Student: The target is a carrier domain-containing protein, with this sequence: MSSSTKAEIRVFIIENFLFGDETQAPGDEVSLIENDIVDSTGILELVAYLEEHFGIAIADPEIVPENFDNIARLAAFTDGKLRHGLAAKAS

The starting binder is a nanobody, numbered sequentially along its chain: EVQLVESGGGLVQAGGSLGLSCSASGLISDSARFGWYRQAPGKQREFVARINSGGNAKYADTVKGRFTISRDNAKNTVYLQMNSLKPEDTAVYYCSSGQFGLGAYWGQGTLVTVSS

The predicted pose of the binder on its target:
Amino acid sequence: MSSSTKAEIRVFIIENFLFGDETQAPGDEVSLIENDIVDSTGILELVAYLEEHFGIAIADPEIVPENFDNIARLAAFTDGKLRHGLAAKAS
Amino acid sequence: EVQLVESGGGLVQAGGSLGLSCSASGLISDSARFGWYRQAPGKQREFVARINSGGNAKYADTVKGRFTISRDNAKNTVYLQMNSLKPEDTAVYYCSSGQFGLGAYWGQGTLVTVSS
């Protein structure tokens, strides 16, 4: 789950922010914001992508750098949302 | 779909300057990101510069301090100002774009030749 989530998010970042150029892909813990890969408009696009692709709901207070600033954080946040959905569904 | 057309390429002597333009048309939004790449004969295409929708730029180490990327959203045009040109800057220069929902697009390229 988490390795697949991280890989899918990485592909989205490369294709939509880096022109498909894997040589420019950041390491998983490198800031997307400080390296000007993702700006404020790009954050909203990430929210839309995560909601549509993974089937999760993201509340406005959750749209913060602690959840969005790098690929590892995005993946951990997304996996957390998926686990809550799976746990509720299974119970 | 997006169409990108580069212009401004040509022959220039080492130490000279040249400005490239990239006109974007079609389904292009203010949130689009743009980049410049180049490919010398017999070499792989390499990153030169990118600019995000907020106007913040990043450069390859090989061009920092000599090249400047900029954008004019009113004209849907991206520029690459190249100063202090060297023969190793000789390449076909490509403009690229990225935006949500459309992926990456590329122009056909414009040739820049820097003579020694």

How does it sit?

Tutor: The target's loop residue F19 lies against the binder's R33, Y37, R50, S96 and A104. CDR2 meets the acidic loop holding the target's D36 and D39. On the target's helices, E45 forms a salt bridge with binder R33, while F12, E45 and A48 support binder F100. All structures and outcomes here come from computational prediction, not from experimental measurement.

Student: Binder N56, in CDR2, lies against the target's D36 and hydrogen-bonds to it. What does N56G do?

Tutor: The modelled interface improves, and this mutant becomes the baseline. Glycine only grazes D36, so the hydrogen bond appears dispensable. Added backbone freedom may suit the loop.

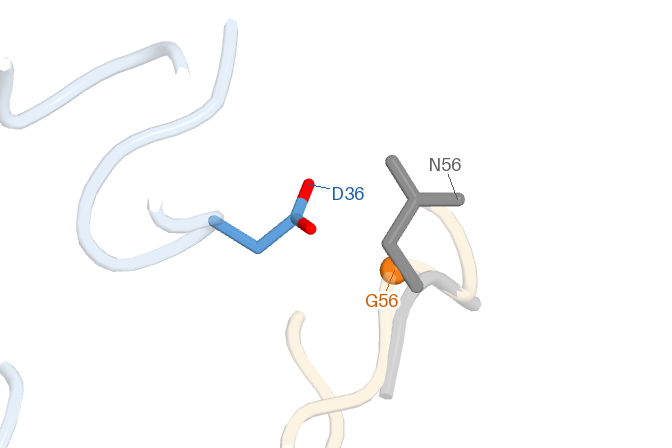
N56G beside target D36, with the old side chain in gray, the new in orange and target residues in blue. Each close-up shows one of several predicted models, with close polar atoms joined by dashes; the discussion ignores those that don't recur across predictions.

Student: Binder S97, in CDR3, only brushes the target's F19. What about S97F?

Tutor: It is predicted to be neutral, so S97 stays. The new ring hardly reaches F19 either, and small contact changes elsewhere add up to no benefit.

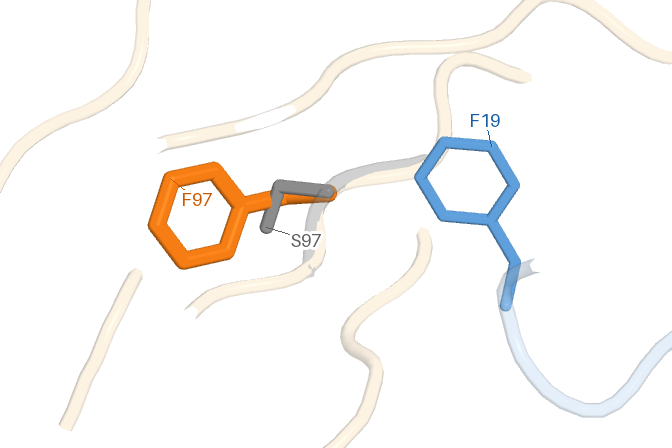
S97F with target F19.

Student: In the binder, CDR1's F34 has little contact with target F19, and CDR2's G54 bonds through its backbone to target D39. How does F34L/G54N fare?

Tutor: The modelled interface deteriorates sharply, and both edits are dropped. N54 keeps the backbone bond and rests against D39, while binder R33 trades its bond to target N16 for a salt bridge with D39. Shrinking F34 may disturb the nanobody's core, but neither edit is isolated.

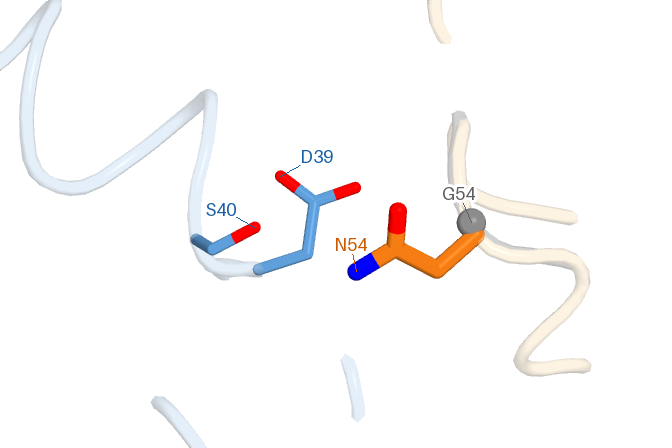
G54N with target D39 and S40.

Student: Binder N52 bonds to the backbone of target D36 and touches D39, while binder G98 skims target N16 and F19. And N52L/G98N?

Tutor: This mutant is predicted to bind more tightly, and both edits enter the baseline. L52 lies along the target's D36, I37, V38 and D39. N98 hydrogen-bonds to the backbone of target E15, F17, L18 and F19. Leucine plausibly suits the loop's greasy middle, and an amide suits exposed backbone, though either could supply the gain.

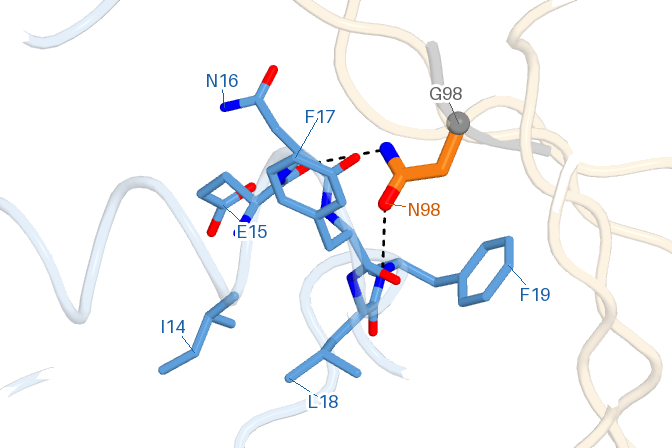
G98N with the target stretch from I14 to F19.

Student: Binder R50 rests on target L18 and F19 and bonds to Q24 and the N35 backbone. Binder S53 bonds to target D39. What comes of R50K/S53A?

Tutor: Binding is predicted to be weaker, so the baseline stands. K50 keeps F19 and finds the D36 backbone, but loses L18, Q24 and N35. A53 touches target T41 and gives up the D39 bond. Lysine probably cannot span what arginine's broad head does, although the alanine may contribute.

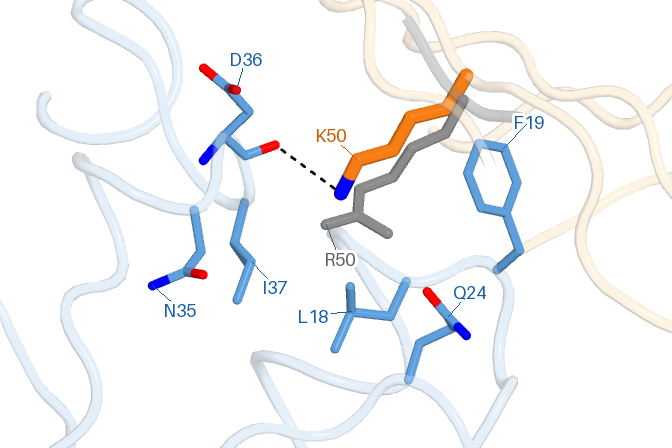
R50K with target L18, F19, Q24, N35, D36 and I37.

Student: Binder L52 covers the target from D36 to D39. What happens with L52F?

Tutor: It is predicted to be strongly deleterious, and leucine stays. The ring touches the same residues, but binder S53 and G54 lose their bonds to D39, and R50 leaves target L18. The extra bulk seems to displace its neighbours.

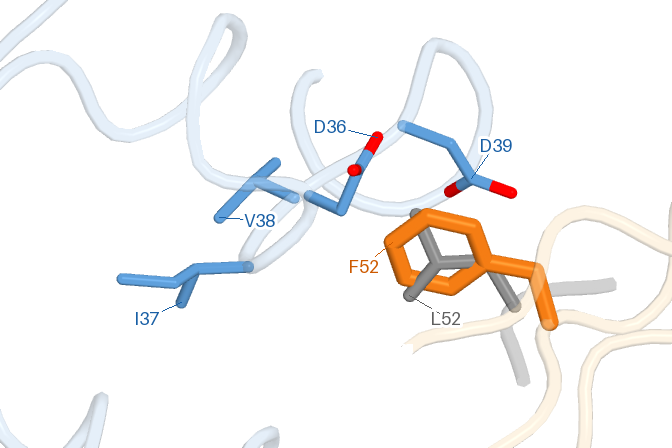
L52F with target D36, I37, V38 and D39.

Student: Take R33K/L52M/L102F. Binder R33 pairs with target E45, lies on F17 and bonds to the N16 backbone. L52 covers the acidic loop, and CDR3's L102 has no lasting contact.

Tutor: The modelled interface deteriorates, and none is kept. K33 and M52 retain their predecessors' partners, and F102 merely grazes target N16. The contacts do not explain the loss.

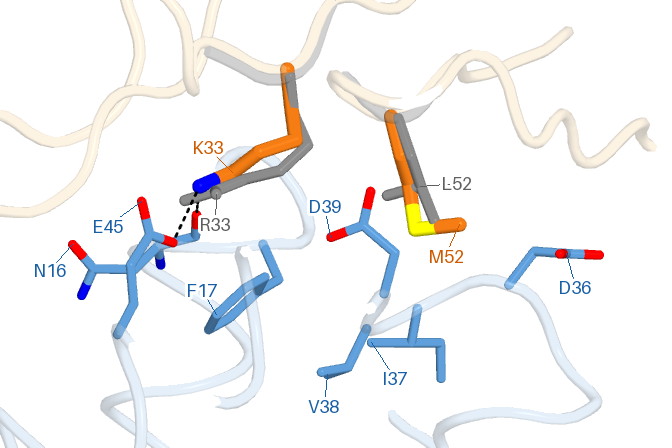
L52M and R33K with target N16, F17, D36 to D39 and E45.

Student: What about R33I/G35F in CDR1? R33 has those same partners, and binder G35 scarcely meets target F19.

Tutor: The pair is predicted to be severely deleterious and is discarded. The mutant has no reliable pose, so its contacts are unknown. Isoleucine cannot form the E45 salt bridge, and a ring at 35 might crowd F19, but both explanations are conjecture.

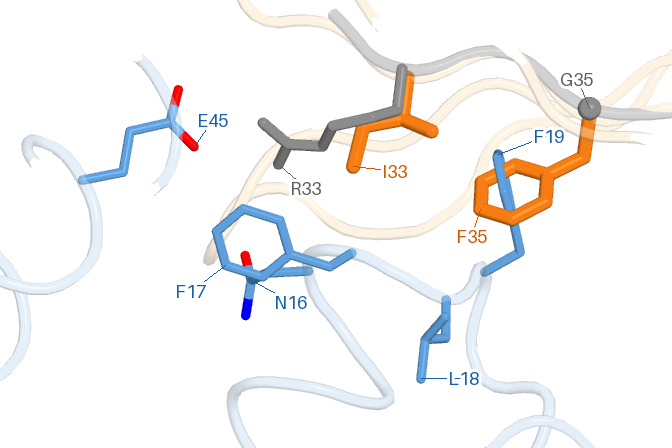
R33I and G35F laid onto the earlier design's pose, with target N16 to F19 and E45.

Student: Binder G54 offers its backbone to target D39. How does G54S compare?

Tutor: It is predicted to be neutral, and glycine remains. Serine keeps that bond and adds one from its hydroxyl. An exposed hydrogen bond may do little more than replace one to water.

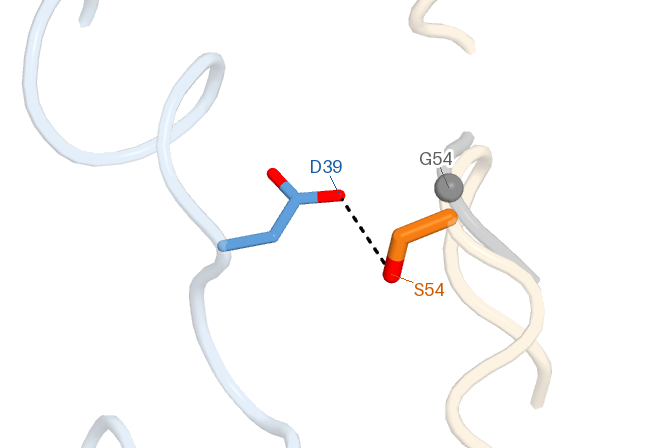
G54S with target D39.

Student: Binder S29, in CDR1, makes no stable contact. In CDR3, G101 bonds through its backbone to target N16, and A104 touches F19. What does S29F/G101R/A104V do?

Tutor: The modelled interface improves, and all three join the baseline. R101 replaces the N16 bond with a salt bridge to the target's helical E52, V104 sits on F19, and F29 still has no settled partner. Binder S53 also gains a bond to target T41. Charge pairing and fuller cover of F19 are plausible causes, but cannot be separated.

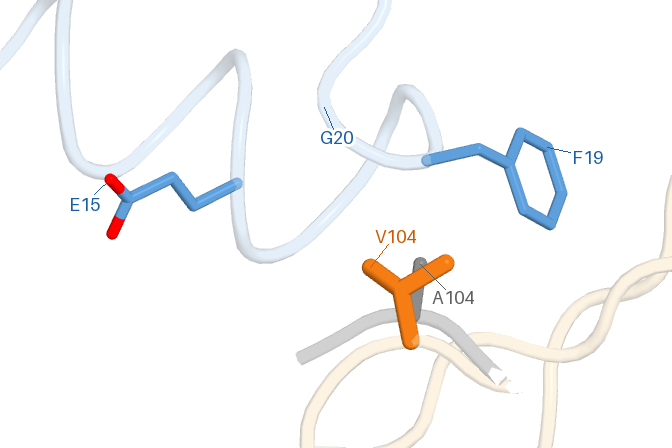
A104V with target E15, F19 and G20.

Student: Binder K58, in CDR2, now only brushes target N35. What about K58A?

Tutor: Predicted binding is essentially unchanged, so lysine stays. Alanine is equally peripheral, and R50 picks up a bond to the target's D36 backbone. This lysine's charge seems to matter little.

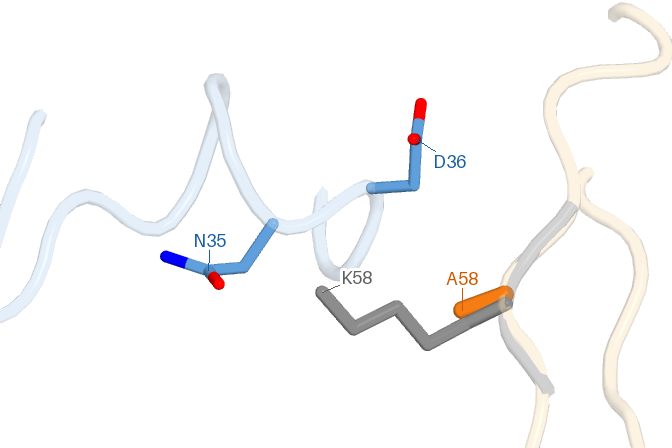
K58A with target N35 and D36.

Student: Binder S53 bonds to target D39 and T41, S97 skims F19, and N98 grips the backbone between E15 and F19. How does S53V/S97T/N98S fare?

Tutor: It is predicted to be neutral and is not adopted. V53 rests on T41 without hydrogen bonds, and T97 stays marginal. S98 bonds to the N16 backbone and touches F19, as R33 now does too. Either the lost bonds are dispensable or the new packing offsets them.

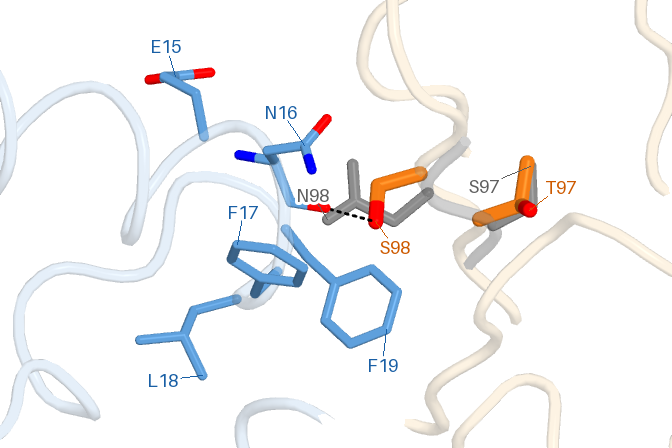
N98S and S97T with target E15 to F19.

Student: In this baseline, binder L52 touches target D36, I37 and D39. And L52I?

Tutor: The modelled interface holds level, and leucine is retained. Isoleucine loses I37, and S53 loses its bonds to D39 and T41. A similarly sized aliphatic group apparently serves well enough.

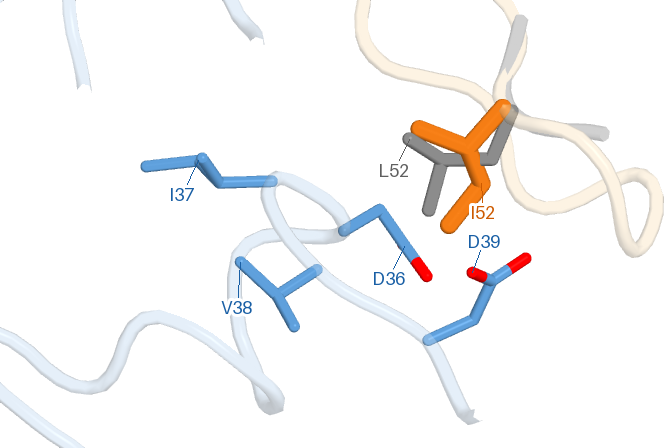
L52I with target D36 to D39.

Student: Starting from that leucine and those contacts, what does L52Y do?

Tutor: The mutant is predicted to bind more weakly and is set aside. Tyrosine lies on I37 and bonds to the backbone of target F17 and I37, but R50 loses L18, Q24 and N35. As with phenylalanine, a ring seems to unsettle neighbouring contacts.

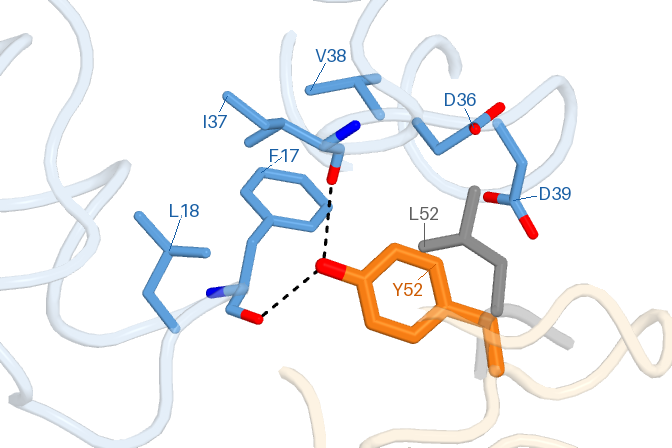
L52Y with target F17, L18 and D36 to D39.

Student: In the binder's CDR3, S96 touches target F19, and F100 lies on F12, E45 and A48. What comes of S96D/F100P?

Tutor: The modelled interface deteriorates greatly, so the baseline stands. D96 still meets F19, while P100 touches N16 and E45 but loses F12 and A48. Removing the ring probably uncovers a hydrophobic patch, and a charge against F19 could also be costly.

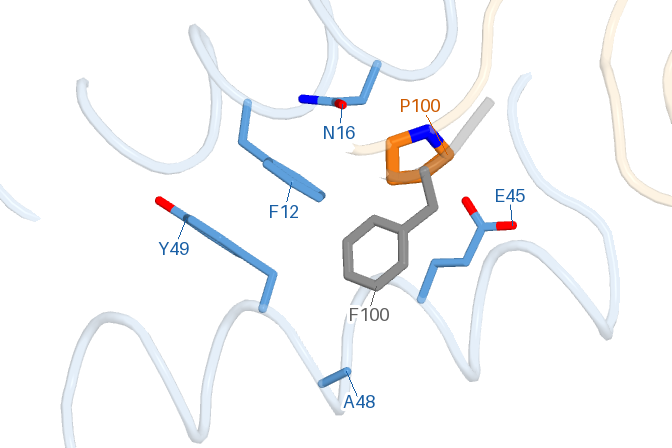
F100P with target F12, N16, E45, A48 and Y49.

Student: And R50M/S96K/F100Y? S96 and F100 sit as before, and R50 spans target L18, F19, Q24 and N35.

Tutor: Predicted binding is much weaker, and none is carried forward. M50 keeps only F19. K96 bonds to the F19 backbone, while binder N98 loses some of its hold nearby. Y100 keeps the old contacts and adds target Y49. Losing arginine's bonds or crowding F19 with a charge seems likelier to be responsible than the tyrosine, though none is tested alone.

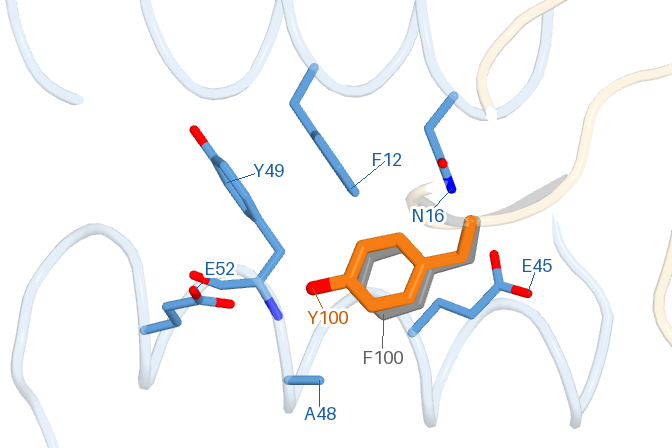
F100Y with target F12, N16, E45, A48, Y49 and E52.

Student: Binder S53 hydrogen-bonds to target D39 and T41. What about S53T?

Tutor: It is predicted to be neutral, and serine stays. Threonine makes the same bonds, and its extra methyl apparently adds nothing.

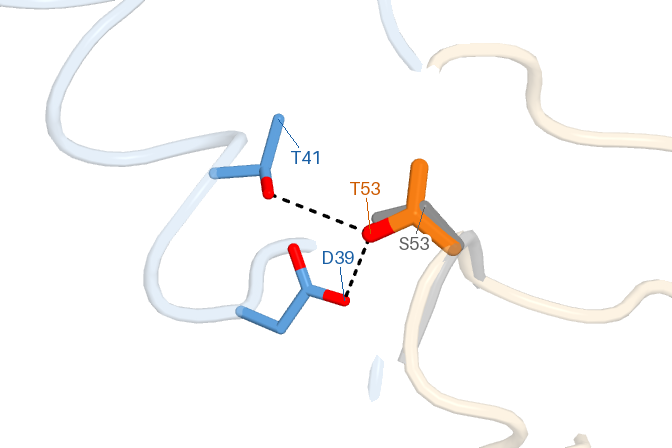
S53T with target D39 and T41.

Student: Which design is best overall?

Tutor: The baseline carrying S29F/N52L/N56G/G98N/G101R/A104V, which has a confidently modelled interface and is predicted to bind far more tightly than the start. Its sequence is: EVQLVESGGGLVQAGGSLGLSCSASGLIFDSARFGWYRQAPGKQREFVARILSGGGAKYADTVKGRFTISRDNAKNTVYLQMNSLKPEDTAVYYCSSNQFRLGVYWGQGTLVTVSS

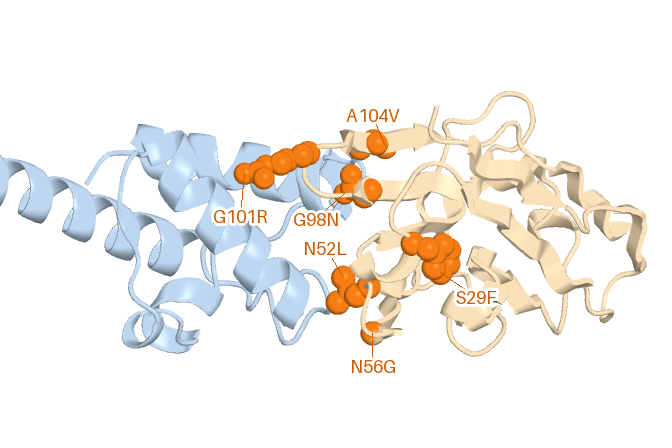
The final complex, with the target pale blue, the binder pale orange and side chains that differ from the start as orange spheres.

Student: So what does this target want from a binder?

Tutor: The predictions favor enclosing the target's F19 with binder Y37, R50, a small uncharged residue at 96, N98 and V104. They favor arginines at binder 33 and 101, facing target E45 and E52, and at 50, reaching Q24 and the N35 backbone. An aromatic ring at binder 100 covers the helical patch around target F12 and A48. Much of this rests on combined edits, so individual contributions remain uncertain.

Along the target's D36 to D39 loop, the predictions favor leucine or isoleucine at binder 52, glycine or serine at 54, and glycine at 56, with some latitude at 53 and 58. They argue against rings at 52 and, less directly, against replacing R33 or R50, putting a charge at 96 or proline at 100, or altering F34 and G35. Extra hydrogen bonds alone do not reliably improve the modelled interface.